Editing a Nanobody Against a Bacterial RNA Methyltransferase Domain Protein

The target is a bacterial ribosomal RNA adenine methylase transferase N-terminal domain-containing protein.

Target sequence: MNRYETWFCGTRLWRWMTRRQVLPWVLKGSELGEHVLELGAGPGAATEELAHLAARVTSLEYDHAFAAKLGARVNGSNATAIQGDAATLPFADGTFSSAIAILMLHHLRSHELQDRAFAETWRVLRPGGVFLAFDIRDGWLHRVGHIRSTFVPVAPAGVFARLTNAGFSKVTVDIQRGGFRIRALRAREA

Starting nanobody, numbered sequentially along its chain: EVQLVESGGGLVQPGGSLRLSCTTSTSLLRINVLGWYRQAPGKQRELVASINKFDDTLYADSMKGRFTISRDNARNTVFLEMNNLTTEDTAVYYCNAIIKKPGLPPINYWGQGTQVTVSS

The predicted pose of the binder on its target:
Amino acid sequence: MNRYETWFCGTRLWRWMTRRQVLPWVLKGSELGEHVLELGAGPGAATEELAHLAARVTSLEYDHAFAAKLGARVNGSNATAIQGDAATLPFADGTFSSAIAILMLHHLRSHELQDRAFAETWRVLRPGGVFLAFDIRDGWLHRVGHIRSTFVPVAPAGVFARLTNAGFSKVTVDIQRGGFRIRALRAREA
Amino acid sequence: EVQLVESGGGLVQPGGSLRLSCTTSTSLLRINVLGWYRQAPGKQRELVASINKFDDTLYADSMKGRFTISRDNARNTVFLEMNNLTTEDTAVYYCNAIIKKPGLPPINYWGQGTQVTVSS
Repeated sequence: MNRYETWFCGTRLWRWMTRRQVLPWVLKGSELGEHVLELGAGPGAATEELAHLAARVTSLEYDHAFAAKLGARVNGSNATAIQGDAATLPFADGTFSSAIAILMLHHLRSHELQDRAFAETWRVLRPGGVFLAFDIRDGWLHRVGHIRSTFVPVAPAGVFARLTNAGFSKVTVDIQRGGFRIRALRAREA
Repeated sequence: EVQLVESGGGLVQPGGSLRLSCTTSTSLLRINVLGWYRQAPGKQRELVASINKFDDTLYADSMKGRFTISRDNARNTVFLEMNNLTTEDTAVYYCNAIIKKPGLPPINYWGQGTQVTVSS
């Protein structure tokens, strides 16, 4: 993330928007279960709210500094910060009841890496686990806000196929105003 | 090599209905995602509807409630039922199939397209 994105994601405004608008919409109709994986925690705007909703939260962040700061902030709580790469998740198969990605997928530097992140997310979810995501639609205003940072937008129209190819079922994509949410399941074993 | 053959296009009046068919040269059970796309003159090809191997469906927002995608595995055929058509639905409609084998990138197959014209 560039410095502008870093500042905005850490603001009290963004934390308020995450708590009041983004998370309720992303979570609608879904249960997180006991152990949530947060992909791309950034400065942790959603982490504290997720910690109120699940018994355990593991927050993955690629940036060493963000991961370290978040780790210190959540120390002693039911949330744990892990530095890592979403395209190569450092977790065993079937570890998490759910996974959530808020505004992180478009920061992966290629569509191939995004697809690897989808496949890795499927792998680490338990059978019956849910993947939830929220991201921005491609637009000139969002492109300007990502100058000097990675911005590879996730097209809502293509995500259905990409998640199916990663093994997910019950894939839904809901589009509203400048964003969209994704819900997908790792099917229970027969 | 998968071949896709669309049929059922034609001329229809506004408010009318059409049913498009796409027959595949392989079993639908081998196909991860089947879809209908359309392209109007001077516009980009856009998704209309998709159905995956798990029977999940996705519709573009403007098509919800008017269009229905379905499949018949026994006949290797995917359908698009289009209702309440308007002149804005005039386009060439393409069938799409995506096959994903483990360890390999997905492969897209496209039909030749069928014309749908909505006019008085």

Every structure and outcome here is a computed prediction, and none comes from a laboratory measurement.

1. Q: Is D56Y, in the binder's CDR2, predicted to help or hurt? A: It hurts badly. The binder's D56 lies against the target's F160 and K170 and hydrogen-bonds to the backbone of K170 and V171, in a target loop. With Y56, the binder has no reliable predicted placement. A bulky ring cannot easily reproduce the bonds of a short carboxylate, so the edit may remove an anchor that this design needs. The starting design remains the baseline.

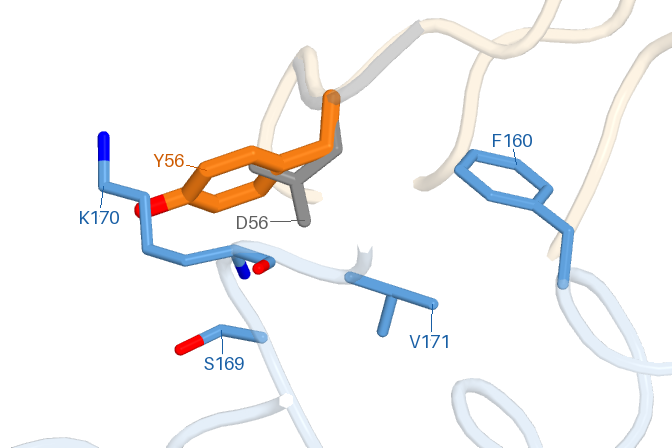
D56Y laid onto the earlier design's pose near target F160, S169, K170 and V171, with the old side chain gray, the new one orange and target residues blue. Only one of the repeated predictions is pictured each time, with dashes for its possible hydrogen bonds; some don't hold up in repeat predictions, and the text doesn't count them.

2. Q: Does the S50M variant, also edited in CDR2, gain or lose affinity compared with the baseline? A: It gains predicted affinity. Both S50 and M50 touch F160, on a target helix, but methionine offers a longer, flexible, nonpolar side chain that probably covers the aromatic ring better. The binder's N32 also picks up a hydrogen bond to the target's N165. S50M is carried forward.

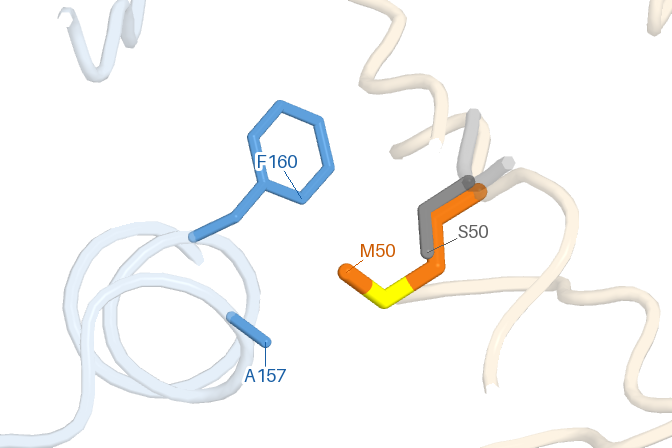
S50M beside target A157 and F160.

3. Q: Where does the I98K variant, edited in CDR3, land relative to the baseline? A: Below it in the prediction. I98 only grazes the target's A161 and N165, whereas K98 rests against A161. Closer contact need not be better contact: alanine offers nothing to pair with a positive charge, which may explain the loss. I98 stays.

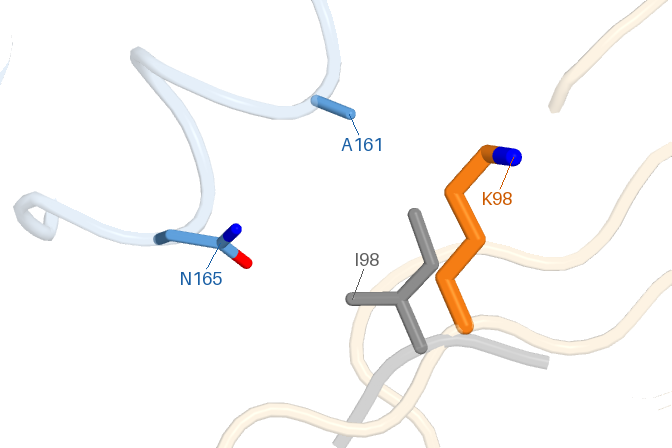
I98K beside target A161 and N165.

4. Q: Are D56Y in CDR2 and P102R in CDR3 together predicted to help or hurt? A: They help. Y56 gives up the aspartate's backbone hydrogen bonds, but lies along the target's F160, S169 and K170, and the binder's N52 gains a hydrogen bond to the S169 backbone. Position 102 has no lasting contact with the target as either proline or arginine. D56Y fares badly alone in variant 1, so its effect appears to depend on M50, R102 or both, and the contacts do not say which. Both edits join the baseline.

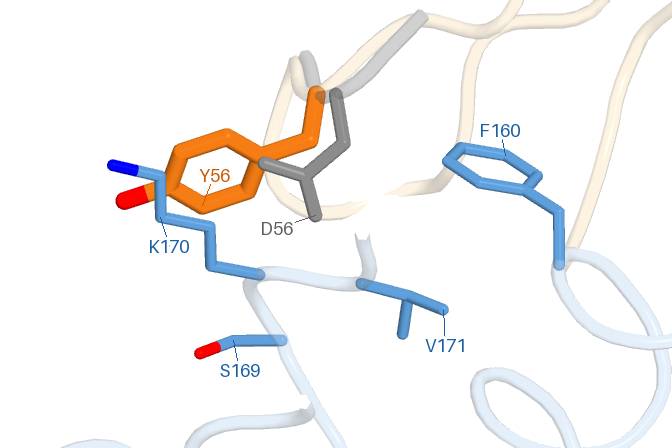
D56Y beside target F160, S169, K170 and V171.

5. Q: Does the F54D variant, edited in CDR2, gain or lose affinity against this baseline? A: It loses a great deal of predicted affinity. F54 leans on the target's F168 and S169, and with D54 the complex no longer settles into a dependable arrangement. Trading a broad nonpolar ring for a small charged group plausibly removes packing that this baseline relies on. The edit is not kept.

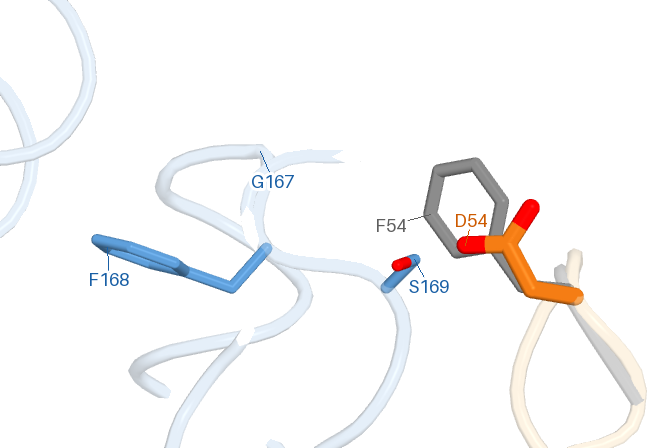
F54D laid onto the earlier design's pose near target G167, F168 and S169.

6. Q: Where does a variant with F54D and L58F in CDR2, plus K101R and I107K in CDR3, land relative to the baseline? A: Above it, as computed. L58 touches only the target's F160, while F58 spreads across P156, A157 and F160 on the helix and V173 and I175 on a strand. That nonpolar patch suits an aromatic ring. D54 leaves F168 and S169 and hydrogen-bonds to the target's K170 backbone. Positions 101 and 107 make no persistent target contact before or after.

Elsewhere, the binder's M50 reaches the target's A157, and framework residue D61 forms a salt bridge with the target's R137, while N52 and Y56 lose their contacts with S169. The wider reach of F58 may be what makes D54 acceptable now, but this variant cannot separate the edits. All four are carried forward.

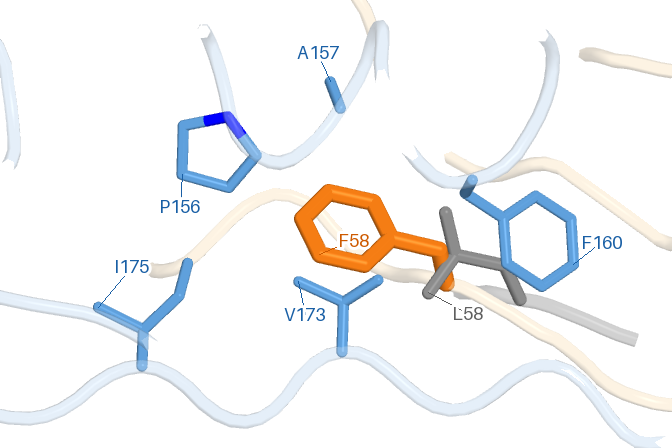
L58F beside target P156, A157, F160, V173 and I175.

7. Q: Are Y56F and T57D, both in CDR2, predicted to help or hurt? A: Neither; the result is about the same. Y56 now touches the target's F160, K170 and T172, and F56 keeps only K170. Position 57 just brushes F160 as either threonine or aspartate. The tyrosine hydroxyl seems dispensable here, although the two edits could offset each other. The baseline is unchanged.

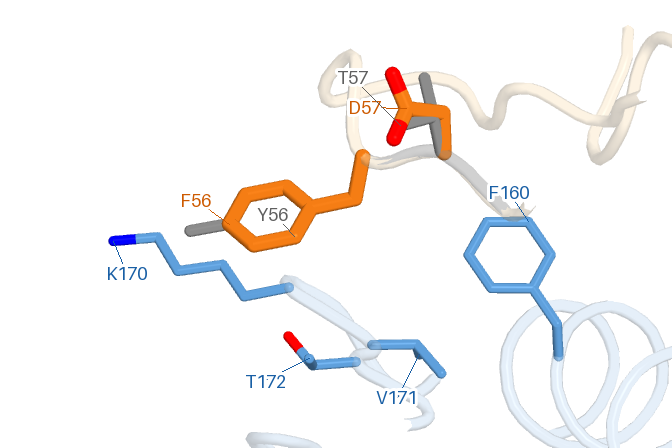
Y56F and T57D beside target F160, K170, V171 and T172.

8. Q: Does a variant with N32D in CDR1, N52D and T57Y in CDR2, and P106Y in CDR3 gain or lose affinity? A: Its predicted affinity falls sharply, and its position on the target becomes uncertain. In the baseline, N52 touches the target's F160 and T164 and hydrogen-bonds to T164, and P106 rests on the target's N165. N32 has only glancing contact with T164 and N165, as T57 does with F160. Aspartate at 52 would replace a hydrogen-bond donor with a charge inside the interface, which is a plausible cost, but any of the edits could contribute. None is kept.

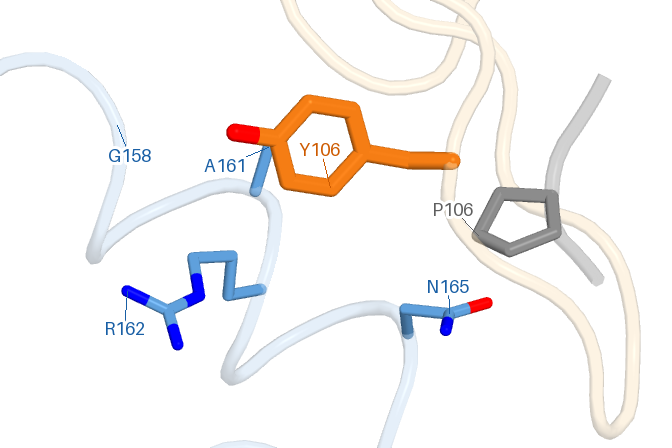
P106Y beside target G158, A161, R162 and N165.

9. Q: Where does the F58L variant land relative to the baseline? A: Far below it in the prediction. F58 spans the target's P156, A157, F160, V173 and I175, and restoring leucine leaves no trustworthy bound structure. This single edit shows that the current baseline depends on F58. Leucine is also nonpolar, so the likely difference is the size and flat shape of the ring. F58 stays.

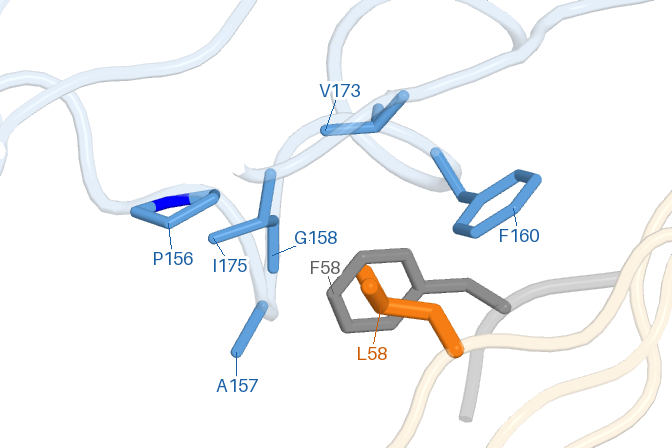
F58L beside target P156, A157, G158, F160, V173 and I175.

10. Q: Are N52Y in CDR2 and I98V, K100Y and P106W in CDR3 predicted to help or hurt? A: They hurt severely, and the binder cannot be placed with confidence. The edits replace N52, with its hydrogen bond to the target's T164, along with K100 and P106, which both touch the target's N165. They also shorten I98, a marginal contact. Three new aromatic side chains may crowd the target helix, though no single edit can be blamed. The baseline stands.

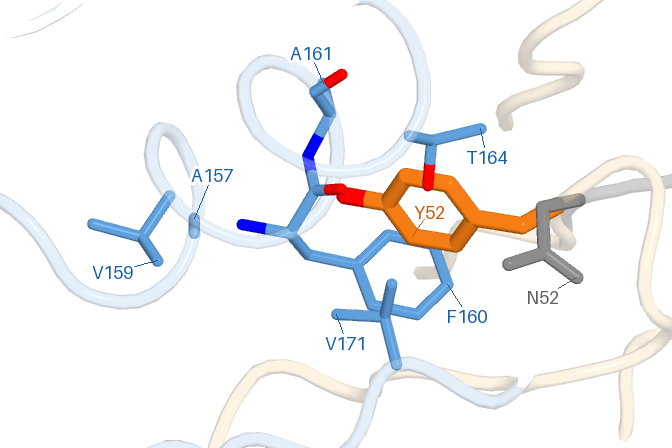
N52Y laid onto the earlier design's pose near target A157, V159, F160, A161, T164 and V171.

11. Q: Does the variant with M50S and F58Y gain or lose affinity compared with the baseline? A: It loses predicted affinity. S50 still touches the target's F160 but lacks methionine's contact with A157. Y58 covers the same patch as F58, while bringing a polar hydroxyl to a nonpolar surface. The loss agrees with the benefit of methionine in variant 2, so the tyrosine's own effect is unclear. Neither edit is kept.

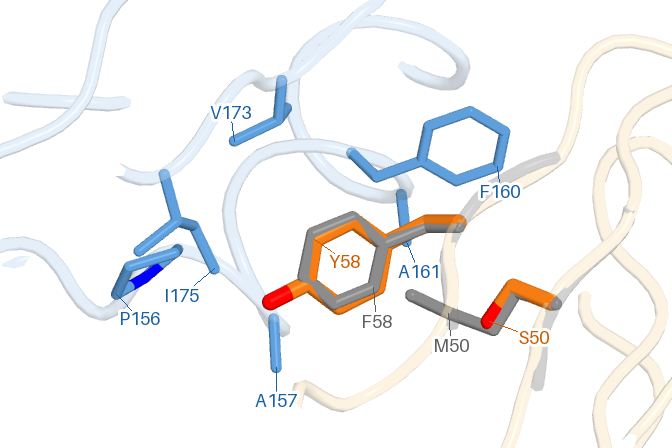
F58Y and M50S beside target P156, A157, F160, A161, V173 and I175.

12. Q: Where does the variant with Y56D and F58L land relative to the baseline? A: Far below it, by the calculation. D56 regains its hydrogen bonds to the target's K170 and V171 backbone, and the binder's V33 picks up F160. However, L58 reaches only A157 and F160. Also gone are M50's contact with A157, D54's bond to K170 and D61's salt bridge to R137. Unlike variant 9, this one has a defined pose, which suggests that D56 helps locate the binder without making up for the missing ring. The baseline holds.

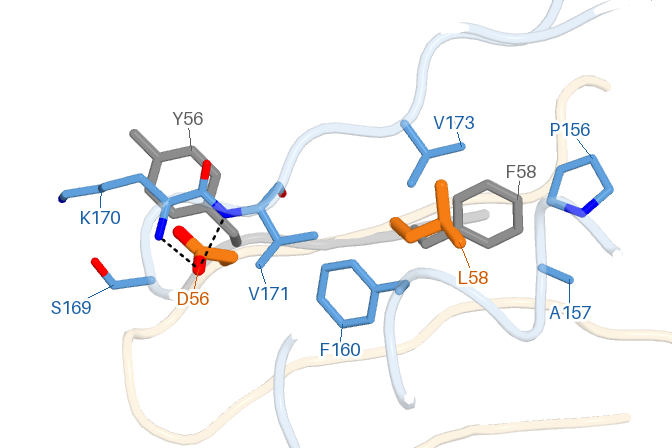
F58L and Y56D beside target P156, A157, F160, S169, K170, V171 and V173.

13. Q: Are V33T in CDR1 and P106A in CDR3 predicted to help or hurt? A: Neither to any clear degree. V33 sits against the target's A161 and T164, whereas T33 touches F160 instead. A106 makes fainter contact with the target's N165 than P106 does. Threonine is close to valine in shape and alanine adds no bulk, which may be why the pair is tolerated. V33 and P106 remain.

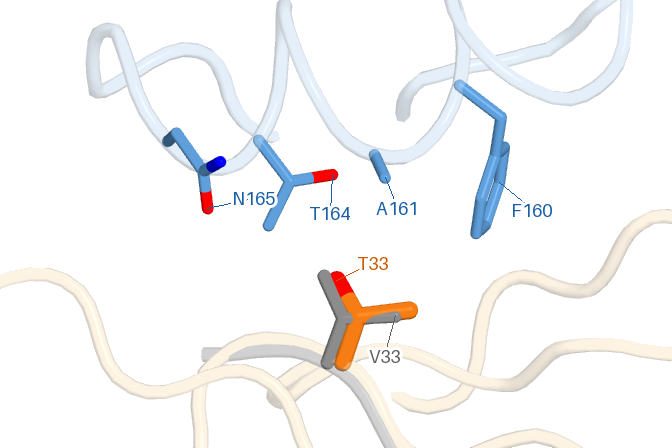
V33T beside target F160, A161, T164 and N165.

14. Q: Does the variant with Y56Q and F58K gain or lose affinity? A: It loses much of its predicted affinity, with no convincing pose. The rings of Y56 and F58 both touch the target's F160, and both give way to flexible polar chains. Lysine would also bring a charge to the nonpolar patch around the target's V173 and I175. Given variant 9, losing F58 could be enough to explain the result. Both edits are dropped.

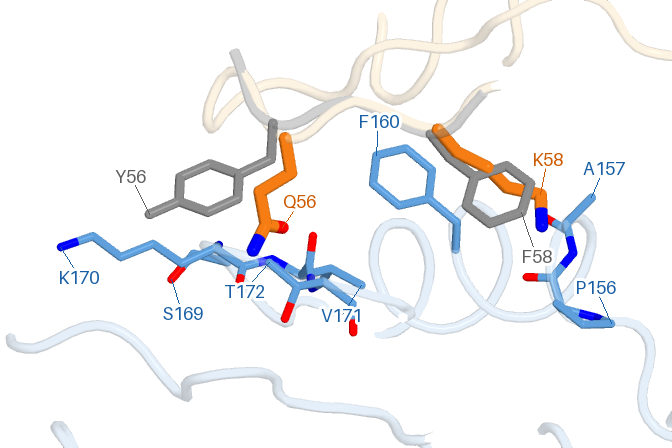
F58K and Y56Q laid onto the earlier design's pose near target P156, A157, F160, S169, K170, V171 and T172.

15. Q: Where does a variant with N32S in CDR1, I51L and F58W in CDR2, and I98V in CDR3 land relative to the baseline? A: Far below it in the prediction, without a reliable binding position. N32, I51 and I98 only skim the target helix, so F58 is the one substantial contact altered. Tryptophan may be too large for the patch, but the other edits could also disturb the binder's loops. None is carried forward.

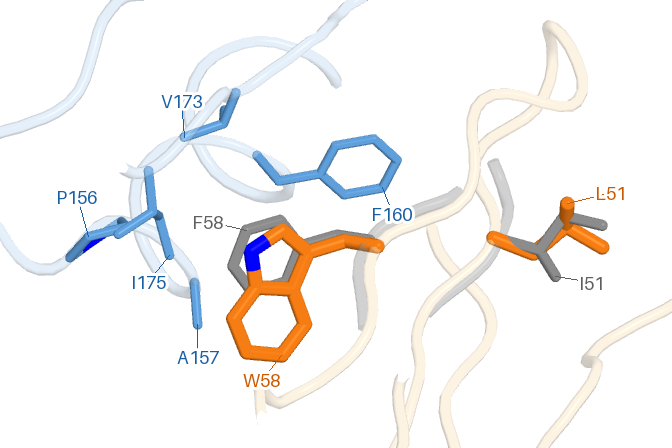
F58W and I51L laid onto the earlier design's pose near target P156, A157, F160, V173 and I175.

The best design overall is variant 6, which carries S50M, F54D, D56Y, L58F, K101R, P102R and I107K. It is predicted to bind far better than the start, with moderate confidence in the modelled interface.

Final nanobody: EVQLVESGGGLVQPGGSLRLSCTTSTSLLRINVLGWYRQAPGKQRELVAMINKDDYTFYADSMKGRFTISRDNARNTVFLEMNNLTTEDTAVYYCNAIIKRRGLPPKNYWGQGTQVTVSS

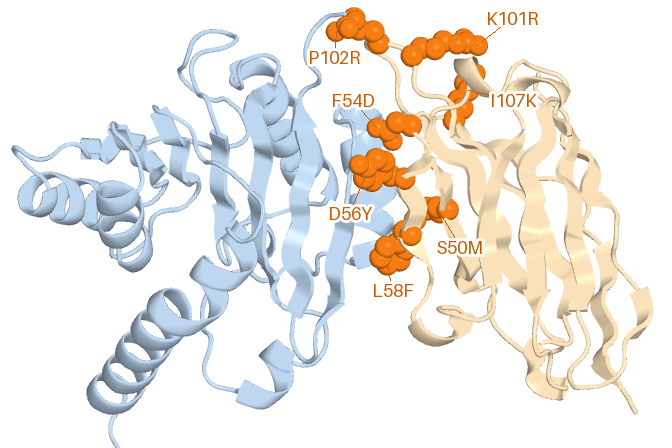
The whole final complex, with the target pale blue, the binder pale orange and side chains that differ from the start as orange spheres.

What does this target want from a binder? The predictions favor nonpolar coverage of its F160 and the surrounding patch, mostly from CDR2. The clearest preferences are phenylalanine at binder position 58, reaching from the helix to the target's V173 and I175, and methionine at 50, over A157 and F160. In that setting, an aromatic ring at 56 suits the target's K170, and aspartate at 54 can bond to its backbone, although each fares badly as a lone edit to an earlier design.

The favored design also keeps N52 bonded to the target's T164, D61 paired with R137, L47 against A157, a small side chain at 33, and K100 and P106 beside N165, though none of these is tested alone. The predictions argue against leucine at 58 in this design, serine at 50 and lysine at 98. Less certainly, they discourage lysine or tryptophan at 58, charge or bulk at 52, and several large rings crowded against the target helix.